Nanobody design against a plant SHSP domain

How can a nanobody grip a site made mostly of loops, where exposed aromatic rings and prolines lie among polar side chains and backbone groups? It must cover the greasy surfaces without stranding the polar ones. The target is an SHSP (small heat shock protein) domain-containing protein from flowering plants.

Target: FREDSMVIDVGEPADWVKINVRQTKECFEIYALVPGLLREEVHVQSDPAGRLVITGDPDQPDNPWGITAFKKVINLPLRIDPHQTSAVVTLHGQLFVRAPFGHPDM

Starting nanobody: EVQLVESGGGLVQPGGSLRLSCAASGYTFSINIMGWYRQAPGKGREFVAAIFIGGATNYADSVKGRFTISRDNSKNTVYLQMNSLRAEDTAVYYCAALLAGRGYDPYWGQGTQVTVSS

Backbone model:
Amino acid sequence: FREDSMVIDVGEPADWVKINVRQTKECFEIYALVPGLLREEVHVQSDPAGRLVITGDPDQPDNPWGITAFKKVINLPLRIDPHQTSAVVTLHGQLFVRAPFGHPDM
Amino acid sequence: EVQLVESGGGLVQPGGSLRLSCAASGYTFSINIMGWYRQAPGKGREFVAAIFIGGATNYADSVKGRFTISRDNSKNTVYLQMNSLRAEDTAVYYCAALLAGRGYDPYWGQGTQVTVSS
């Protein structure tokens, strides 16, 4: 997938937040480079239609680095299961979101 | 862990130029932002410039138009081109790198001295 075609900024553009999406047999894997933010400063929400929202809310909005709040909407091409979606900050300092595919029941 | 090594400091006349380099090693894939701070004798560290992995930059007002930060992601190296140097630019320059999950607590290099004197 091309990042530009599925990822939308809400509000001011946050081109400095880099998002990579990979599709496996069972899930989407989303890697986000978010500078400095603690896990509790990053929020991940999703819905079964494949909409994934990542927001960053820096505790120090006047920081000298120029890190500001952001909201990214990722439109995944398949249904997902929000109850099984997880997000962690990896040992290598990336935000990693795993979004397993959802069931098409009903 | 990340290690940062600066180079390129030295003695230069006012109006002159220097180029600093900072090479990162270790867990470098996650470094979204690198930058430079400086510390003059008897003062705290002050922000100089930062560059995001995608190329966006931020500068302290005191260096805008004179300093240019750049990076080579294939070498995990950031550069600070310093032009039109002034005596007030004399300081130890520290490279800094910021990863997710650390707040605003960067990894620091050991510093490189820049001295501007006639």

Every structure here, and every verdict on whether an edit helps, harms or preserves binding, comes from computation rather than measurement. Numbering is sequential along each chain, not an antibody scheme. All edits are in the binder, and the starting nanobody is the first lead.

1. Q: Phe29 in CDR1 grazes target Leu33, while Ala100 in CDR3 packs on target Val34 and Gly93, with a backbone hydrogen bond to Gly93. Is predicted binding with F29L+A100D stronger or weaker than the current lead's? A: Neither; about equal, so the lead stays. Leu29 packs on target His92, while Asp100 only brushes that loop. Gains and losses may cancel.

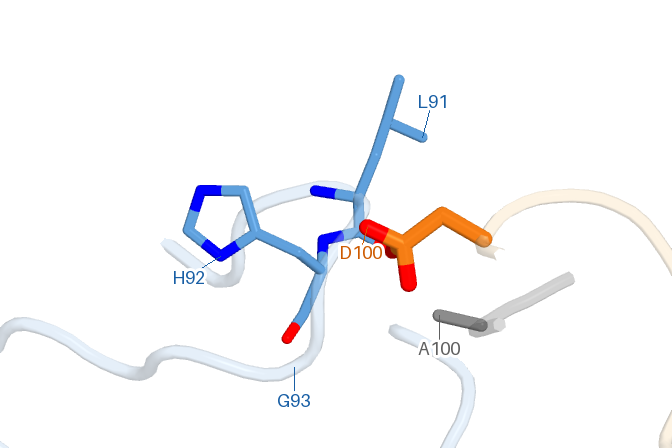
A100D near target Leu91, His92 and Gly93, with the old binder laid onto the new pose (old side chain gray, new orange, target blue). In every panel, a dashed line is a polar contact in that particular model; the text follows the consensus of the predictions, so the two can differ.

2. Q: In CDR3, Arg102 brushes target Leu38, and Gly103 brushes target Gly36 and Leu38. True or false: with R102H+G103M, predicted binding falls below the current lead's. A: True, it is weaker. No reliable pose emerges; the loop may need glycine's flexibility, but neither edit is isolated.

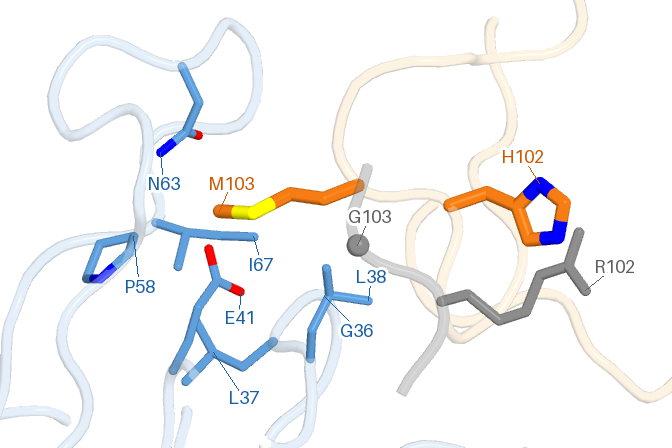
R102H+G103M near target Gly36, Leu37 and Leu38.

3. Q: Asn32 in CDR1 bonds to the backbone of target Trp16 and Leu33. In CDR3, Leu98 lies against target Gly36 and Trp65, and Tyr104 against target Gln60, Asn63 and Ile67. Does N32Q+L98H+Y104W improve predicted binding? A: Yes, greatly, and this becomes the current lead. Gln32 bonds to target His92's backbone, and His98 keeps leucine's partners. Trp104 adds target Gly36, Pro58, Pro64 and Trp65, plus a hydrogen bond to Asp59. Its broad ring and NH donor plausibly suit this partly polar loop, though the edits share the credit.

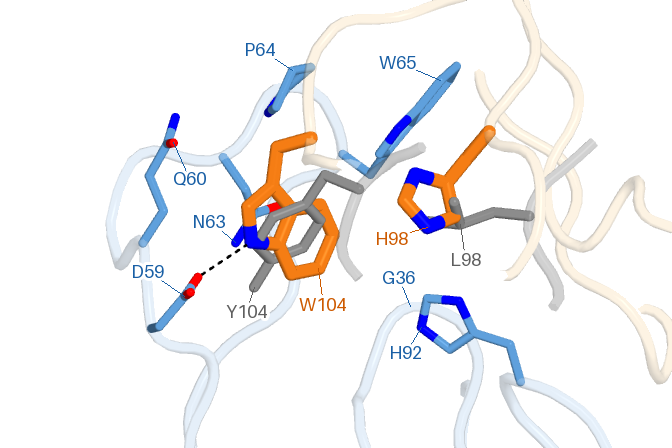
Y104W and L98H with target Gly36, Asp59, Pro64 and Trp65.

4. Q: Phe29 now rests on target Leu91, Ala100 on target His92, and Trp104 across the target's Pro58–Ile67 loop. Is predicted binding with F29S+A100V+W104Y stronger or weaker? A: Much weaker. Ser29 only skims target His92, while Val100 packs on it and Gly93. Tyr104 bonds to target Glu41 but packs only on Gln60 and Asn63. Reduced loop coverage may contribute.

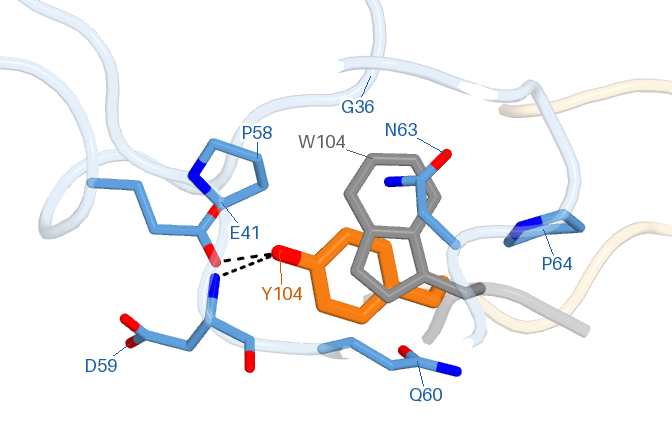
W104Y with target Glu41, Asp59, Gln60 and Asn63.

5. Q: Ile33 in CDR1 packs on target Trp65. True or false: with I33V, the binder is predicted to bind less well than the current lead. A: True. Val33 still meets that tryptophan, so the contacts alone do not explain the decline. One carbon fewer may leave a looser fit.

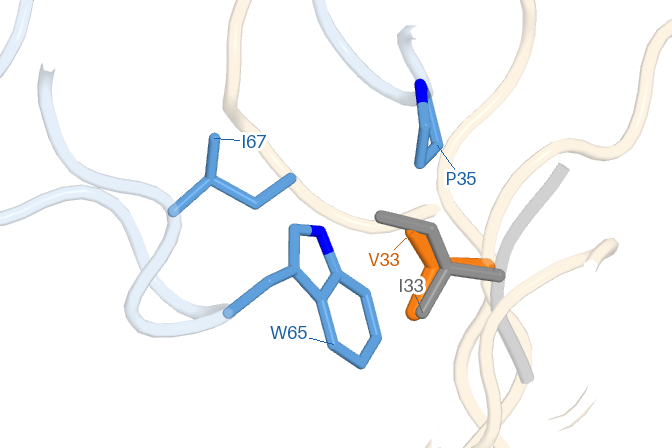
I33V beside target Pro35, Trp65 and Ile67.

6. Q: Ala100 sits against target His92. Does A100T improve on the current lead's predicted binding? A: No, it declines. Thr100 holds no lasting contact, which may be the cost here, although design 1 lost contacts at this position without a net penalty.

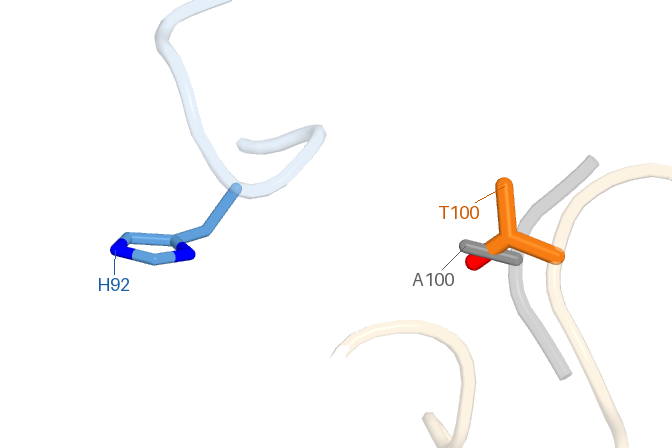
A100T near target His92.

7. Q: Ala97 in CDR3 grazes target Trp65, and Trp104 spans the surrounding loop. Is predicted binding with A97V+W104A stronger or weaker? A: Weaker. Val97 remains peripheral, while Ala104 reaches only target Pro64. Losing the ring's packing and hydrogen bond is the likelier cause.

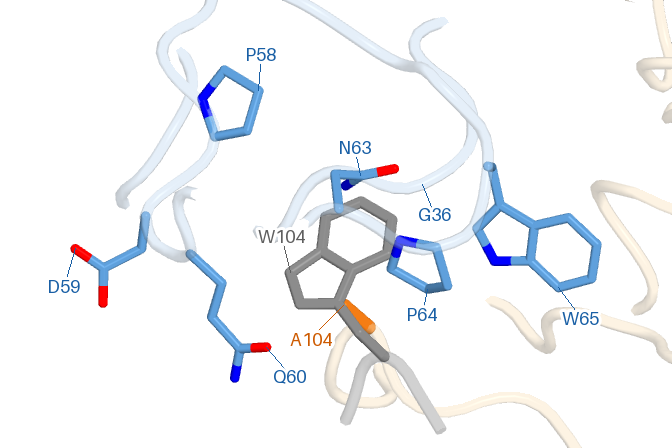
W104A with target Asp59, Pro64 and Trp65.

8. Q: Gly35 in CDR1 lies at the edge of target Trp65, and Ala96 in CDR3 packs on it. True or false: G35E+A96D lowers predicted binding. A: True, sharply. The complex cannot be modelled with confidence. Two carboxylates probably pay heavily for burial beside a greasy ring.

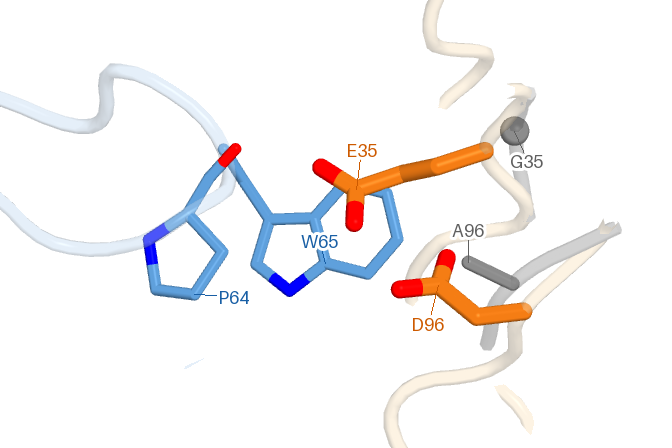
G35E+A96D near target Pro64 and Trp65, with the variant laid onto the earlier pose.

9. Q: Phe29 touches target Leu91, and Phe52 in CDR2 covers target Trp16, Pro35, Trp65 and Ile67. Does F29H+F52V improve predicted binding? A: No, it falls steeply. His29 finds no stable partner, and Val52 keeps only target Pro35. Valine is probably too short to cover this hydrophobic patch, though both edits shed contacts.

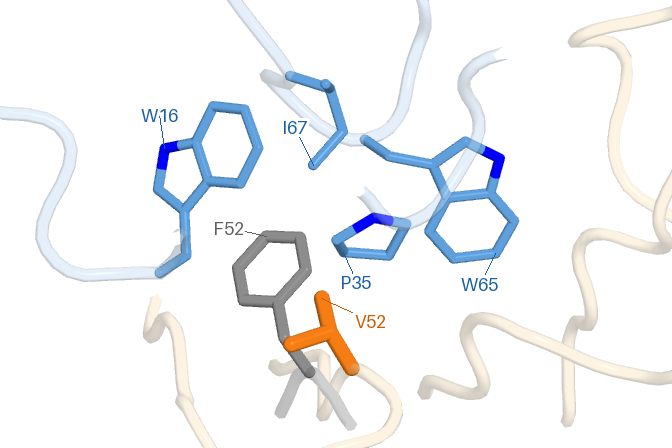
F52V with target Trp16, Pro35, Trp65 and Ile67.

10. Q: In CDR3, Arg102 has no regular partner, while Pro106 packs on target Pro64 and Trp65. Is predicted binding with R102M+P106A stronger or weaker? A: Far weaker, with no dependable pose. Proline may both brace the loop and supply packing, but an indirect role for arginine remains possible.

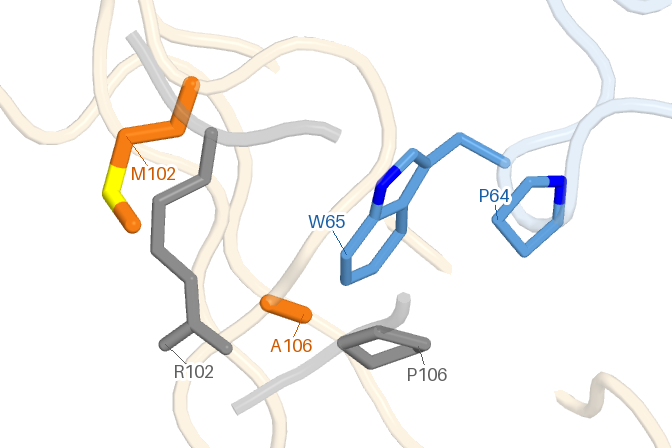
P106A and R102M with target Pro64 and Trp65.

11. Q: Gly54 in CDR2 skims target Lys18 and Leu33, and Leu99 in CDR3 makes no persistent contact. True or false: G54M+L99Y is predicted to bind less well than the current lead. A: True, by a wide margin. Its placement is uncertain; a side chain at 54 might crowd the target strands or strain CDR2.

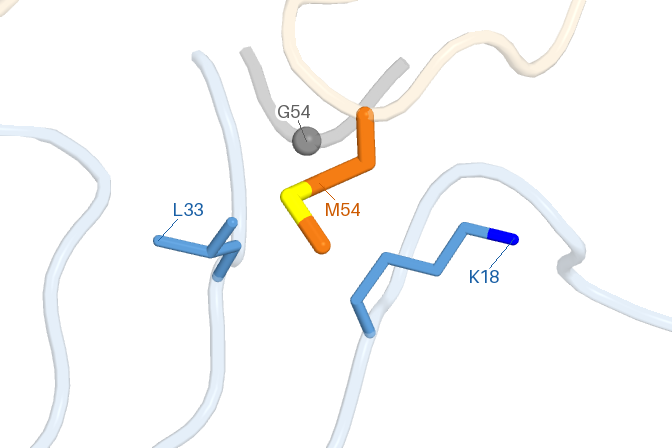
G54M near target Lys18 and Leu33.

12. Q: Ile33, Phe52 and Trp104 all touch target Trp65, and the two rings also share target Ile67. Does I33L+F52N+W104Y improve predicted binding? A: No, it drops greatly, and no trustworthy pose results. Reshaping three neighbors of that tryptophan probably disrupts the hydrophobic center, with blame impossible to divide.

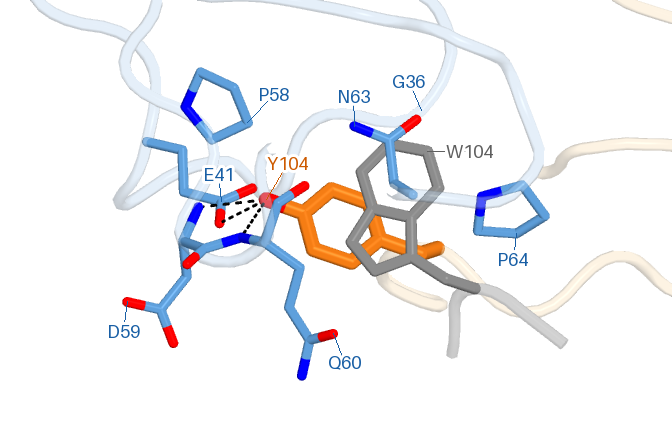
W104Y with target Glu41, Asp59, Gln60 and Pro64.

13. Q: Phe52 lies across target Trp16, Pro35, Trp65 and Ile67. Is predicted binding with F52W stronger or weaker? A: Much weaker. The binder gets no convincing placement, suggesting that a fused double ring suits this space poorly.

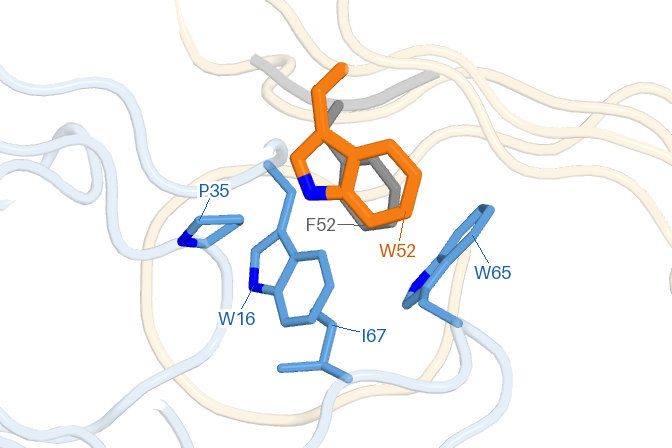
F52W with target Trp16, Pro35, Trp65 and Ile67.

14. Q: Ser30 in CDR1 now lacks a consistent partner, and Phe52 covers the patch around target Pro35. True or false: S30Y+F52Y lowers predicted binding. A: False; it improves, and this becomes the current lead. Tyr30 packs on target Leu91. Tyr52 keeps target Trp16, Pro35 and Ile67 while hydrogen bonding to Trp65's backbone. Either the added packing or the hydroxyl's bond could be responsible.

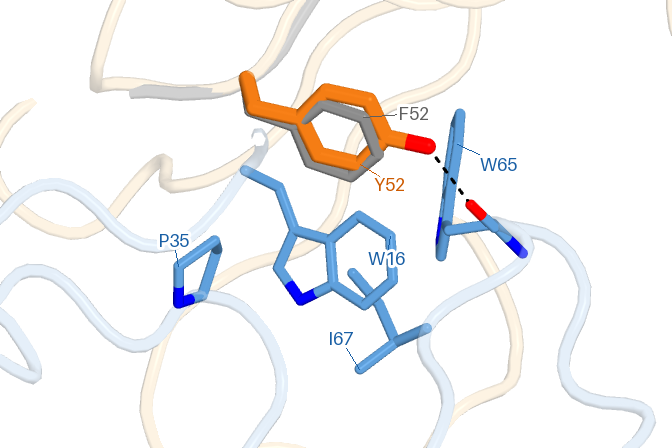
F52Y with target Trp16, Pro35, Trp65 and Ile67.

15. Q: Gly35 makes only glancing contact with target Trp65. Does G35R improve on the current lead's predicted binding? A: No, it is far weaker, without a credible pose. Taken with design 8, this suggests little room for a long, charged side chain of either sign.

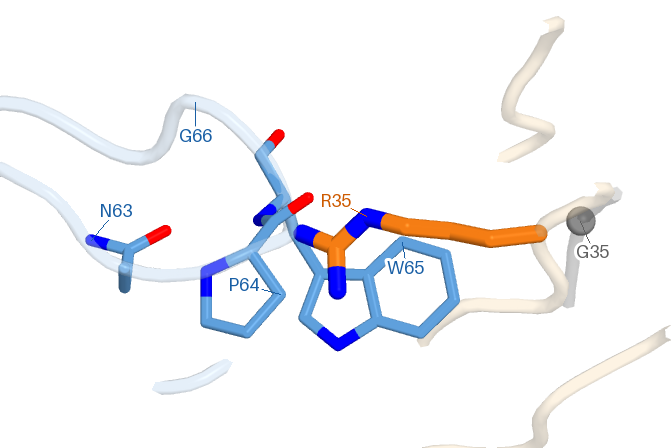
G35R near target Pro64 and Trp65, with the variant laid onto the earlier pose.

16. Q: Gly54 borders target Lys18 and Leu33, and Pro106 rests on target Pro64 and Trp65. Is predicted binding with G54Y+P106L stronger or weaker? A: Far weaker, and the pose is unresolved. Both positions may shape their loops, though neither is edited alone.

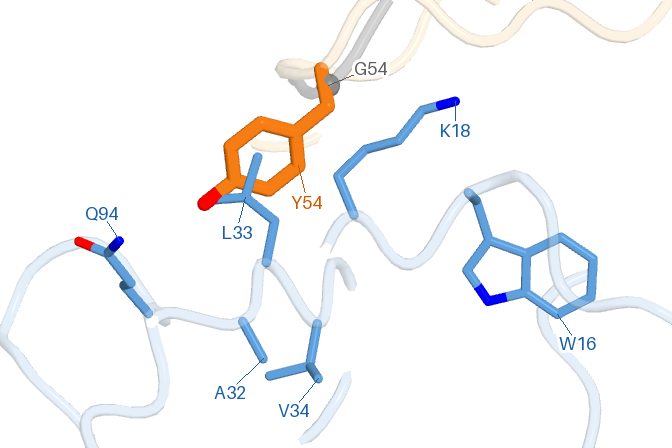
G54Y near target Lys18 and Leu33, with the variant laid onto the earlier pose.

17. Q: Phe29 now packs on target His92. True or false: with F29S, predicted binding falls below the current lead's. A: False; it rises, making this the current lead. Ser29 forms a backbone hydrogen bond to target His92, and Tyr30 gains packing there. A smaller residue may let CDR1 settle closer. Design 4 also carried F29S, but with other edits and without Tyr30.

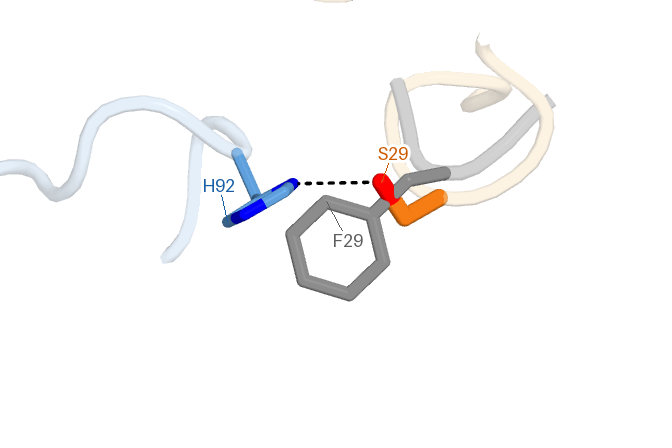
F29S beside target His92.

18. Q: In CDR2, Tyr52 bonds to target Trp65's backbone, Ile53 packs on target Leu33, and Gly54 grazes target Lys18 and Leu33. Does Y52W+I53F+G54I improve predicted binding? A: No, it declines sharply. Trp52 still packs but lacks the hydrogen bond, Phe53 moves to target His92, and Ile54 meets target Leu33. Ser29 and Tyr30 lose their hold on target His92, so the added bulk may displace CDR1.

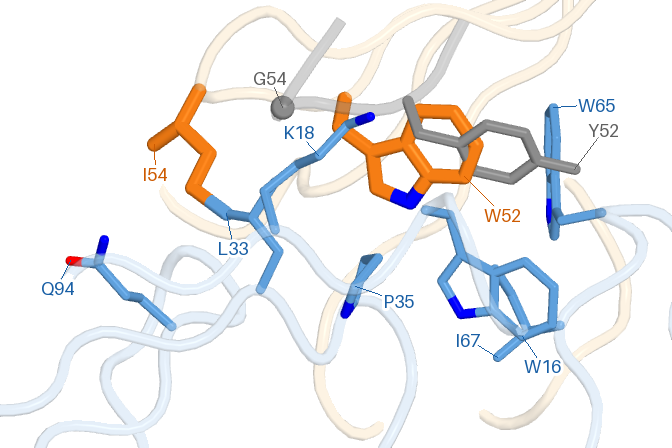
Y52W and G54I with target Trp16, Leu33, Pro35 and Trp65.

The best overall is design 17, carrying F29S+S30Y+N32Q+F52Y+L98H+Y104W. It has a confidently modelled interface and is predicted to bind far better than the start.

Final nanobody: EVQLVESGGGLVQPGGSLRLSCAASGYTSYIQIMGWYRQAPGKGREFVAAIYIGGATNYADSVKGRFTISRDNSKNTVYLQMNSLRAEDTAVYYCAAHLAGRGWDPYWGQGTQVTVSS

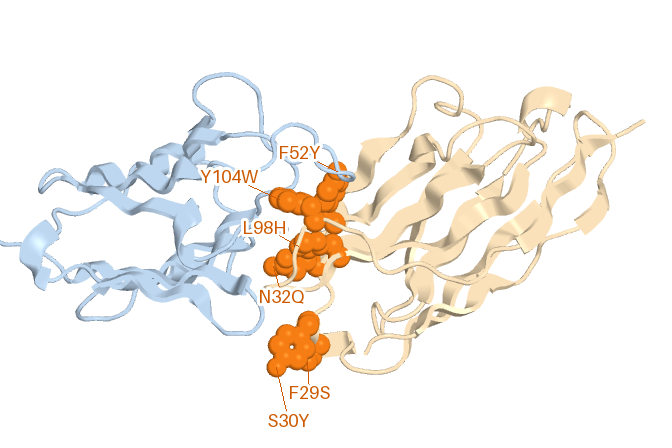
The final complex, with the target pale blue, the binder pale orange and side chains that differ from the start as orange spheres.

The predictions favor surrounding target Trp65 with binder Ile33, Ala50, Ala96, His98, Trp104 and Pro106. They favor rings that both pack and hydrogen bond: tryptophan at binder 104, reaching target Asp59, and tyrosine at 52, covering target Trp16, Pro35 and Ile67. Around target Leu91 and His92, they prefer a small Ser29 beside an aromatic Tyr30, with alanine at 100. They disfavor long, charged residues at binder 35, valine at 33, tryptophan at 52 and threonine at 100. More tentatively, since these edits came in combinations, they argue against charge at 96, smaller residues at 52 or 104, and replacing Gly54, Gly103 or Pro106.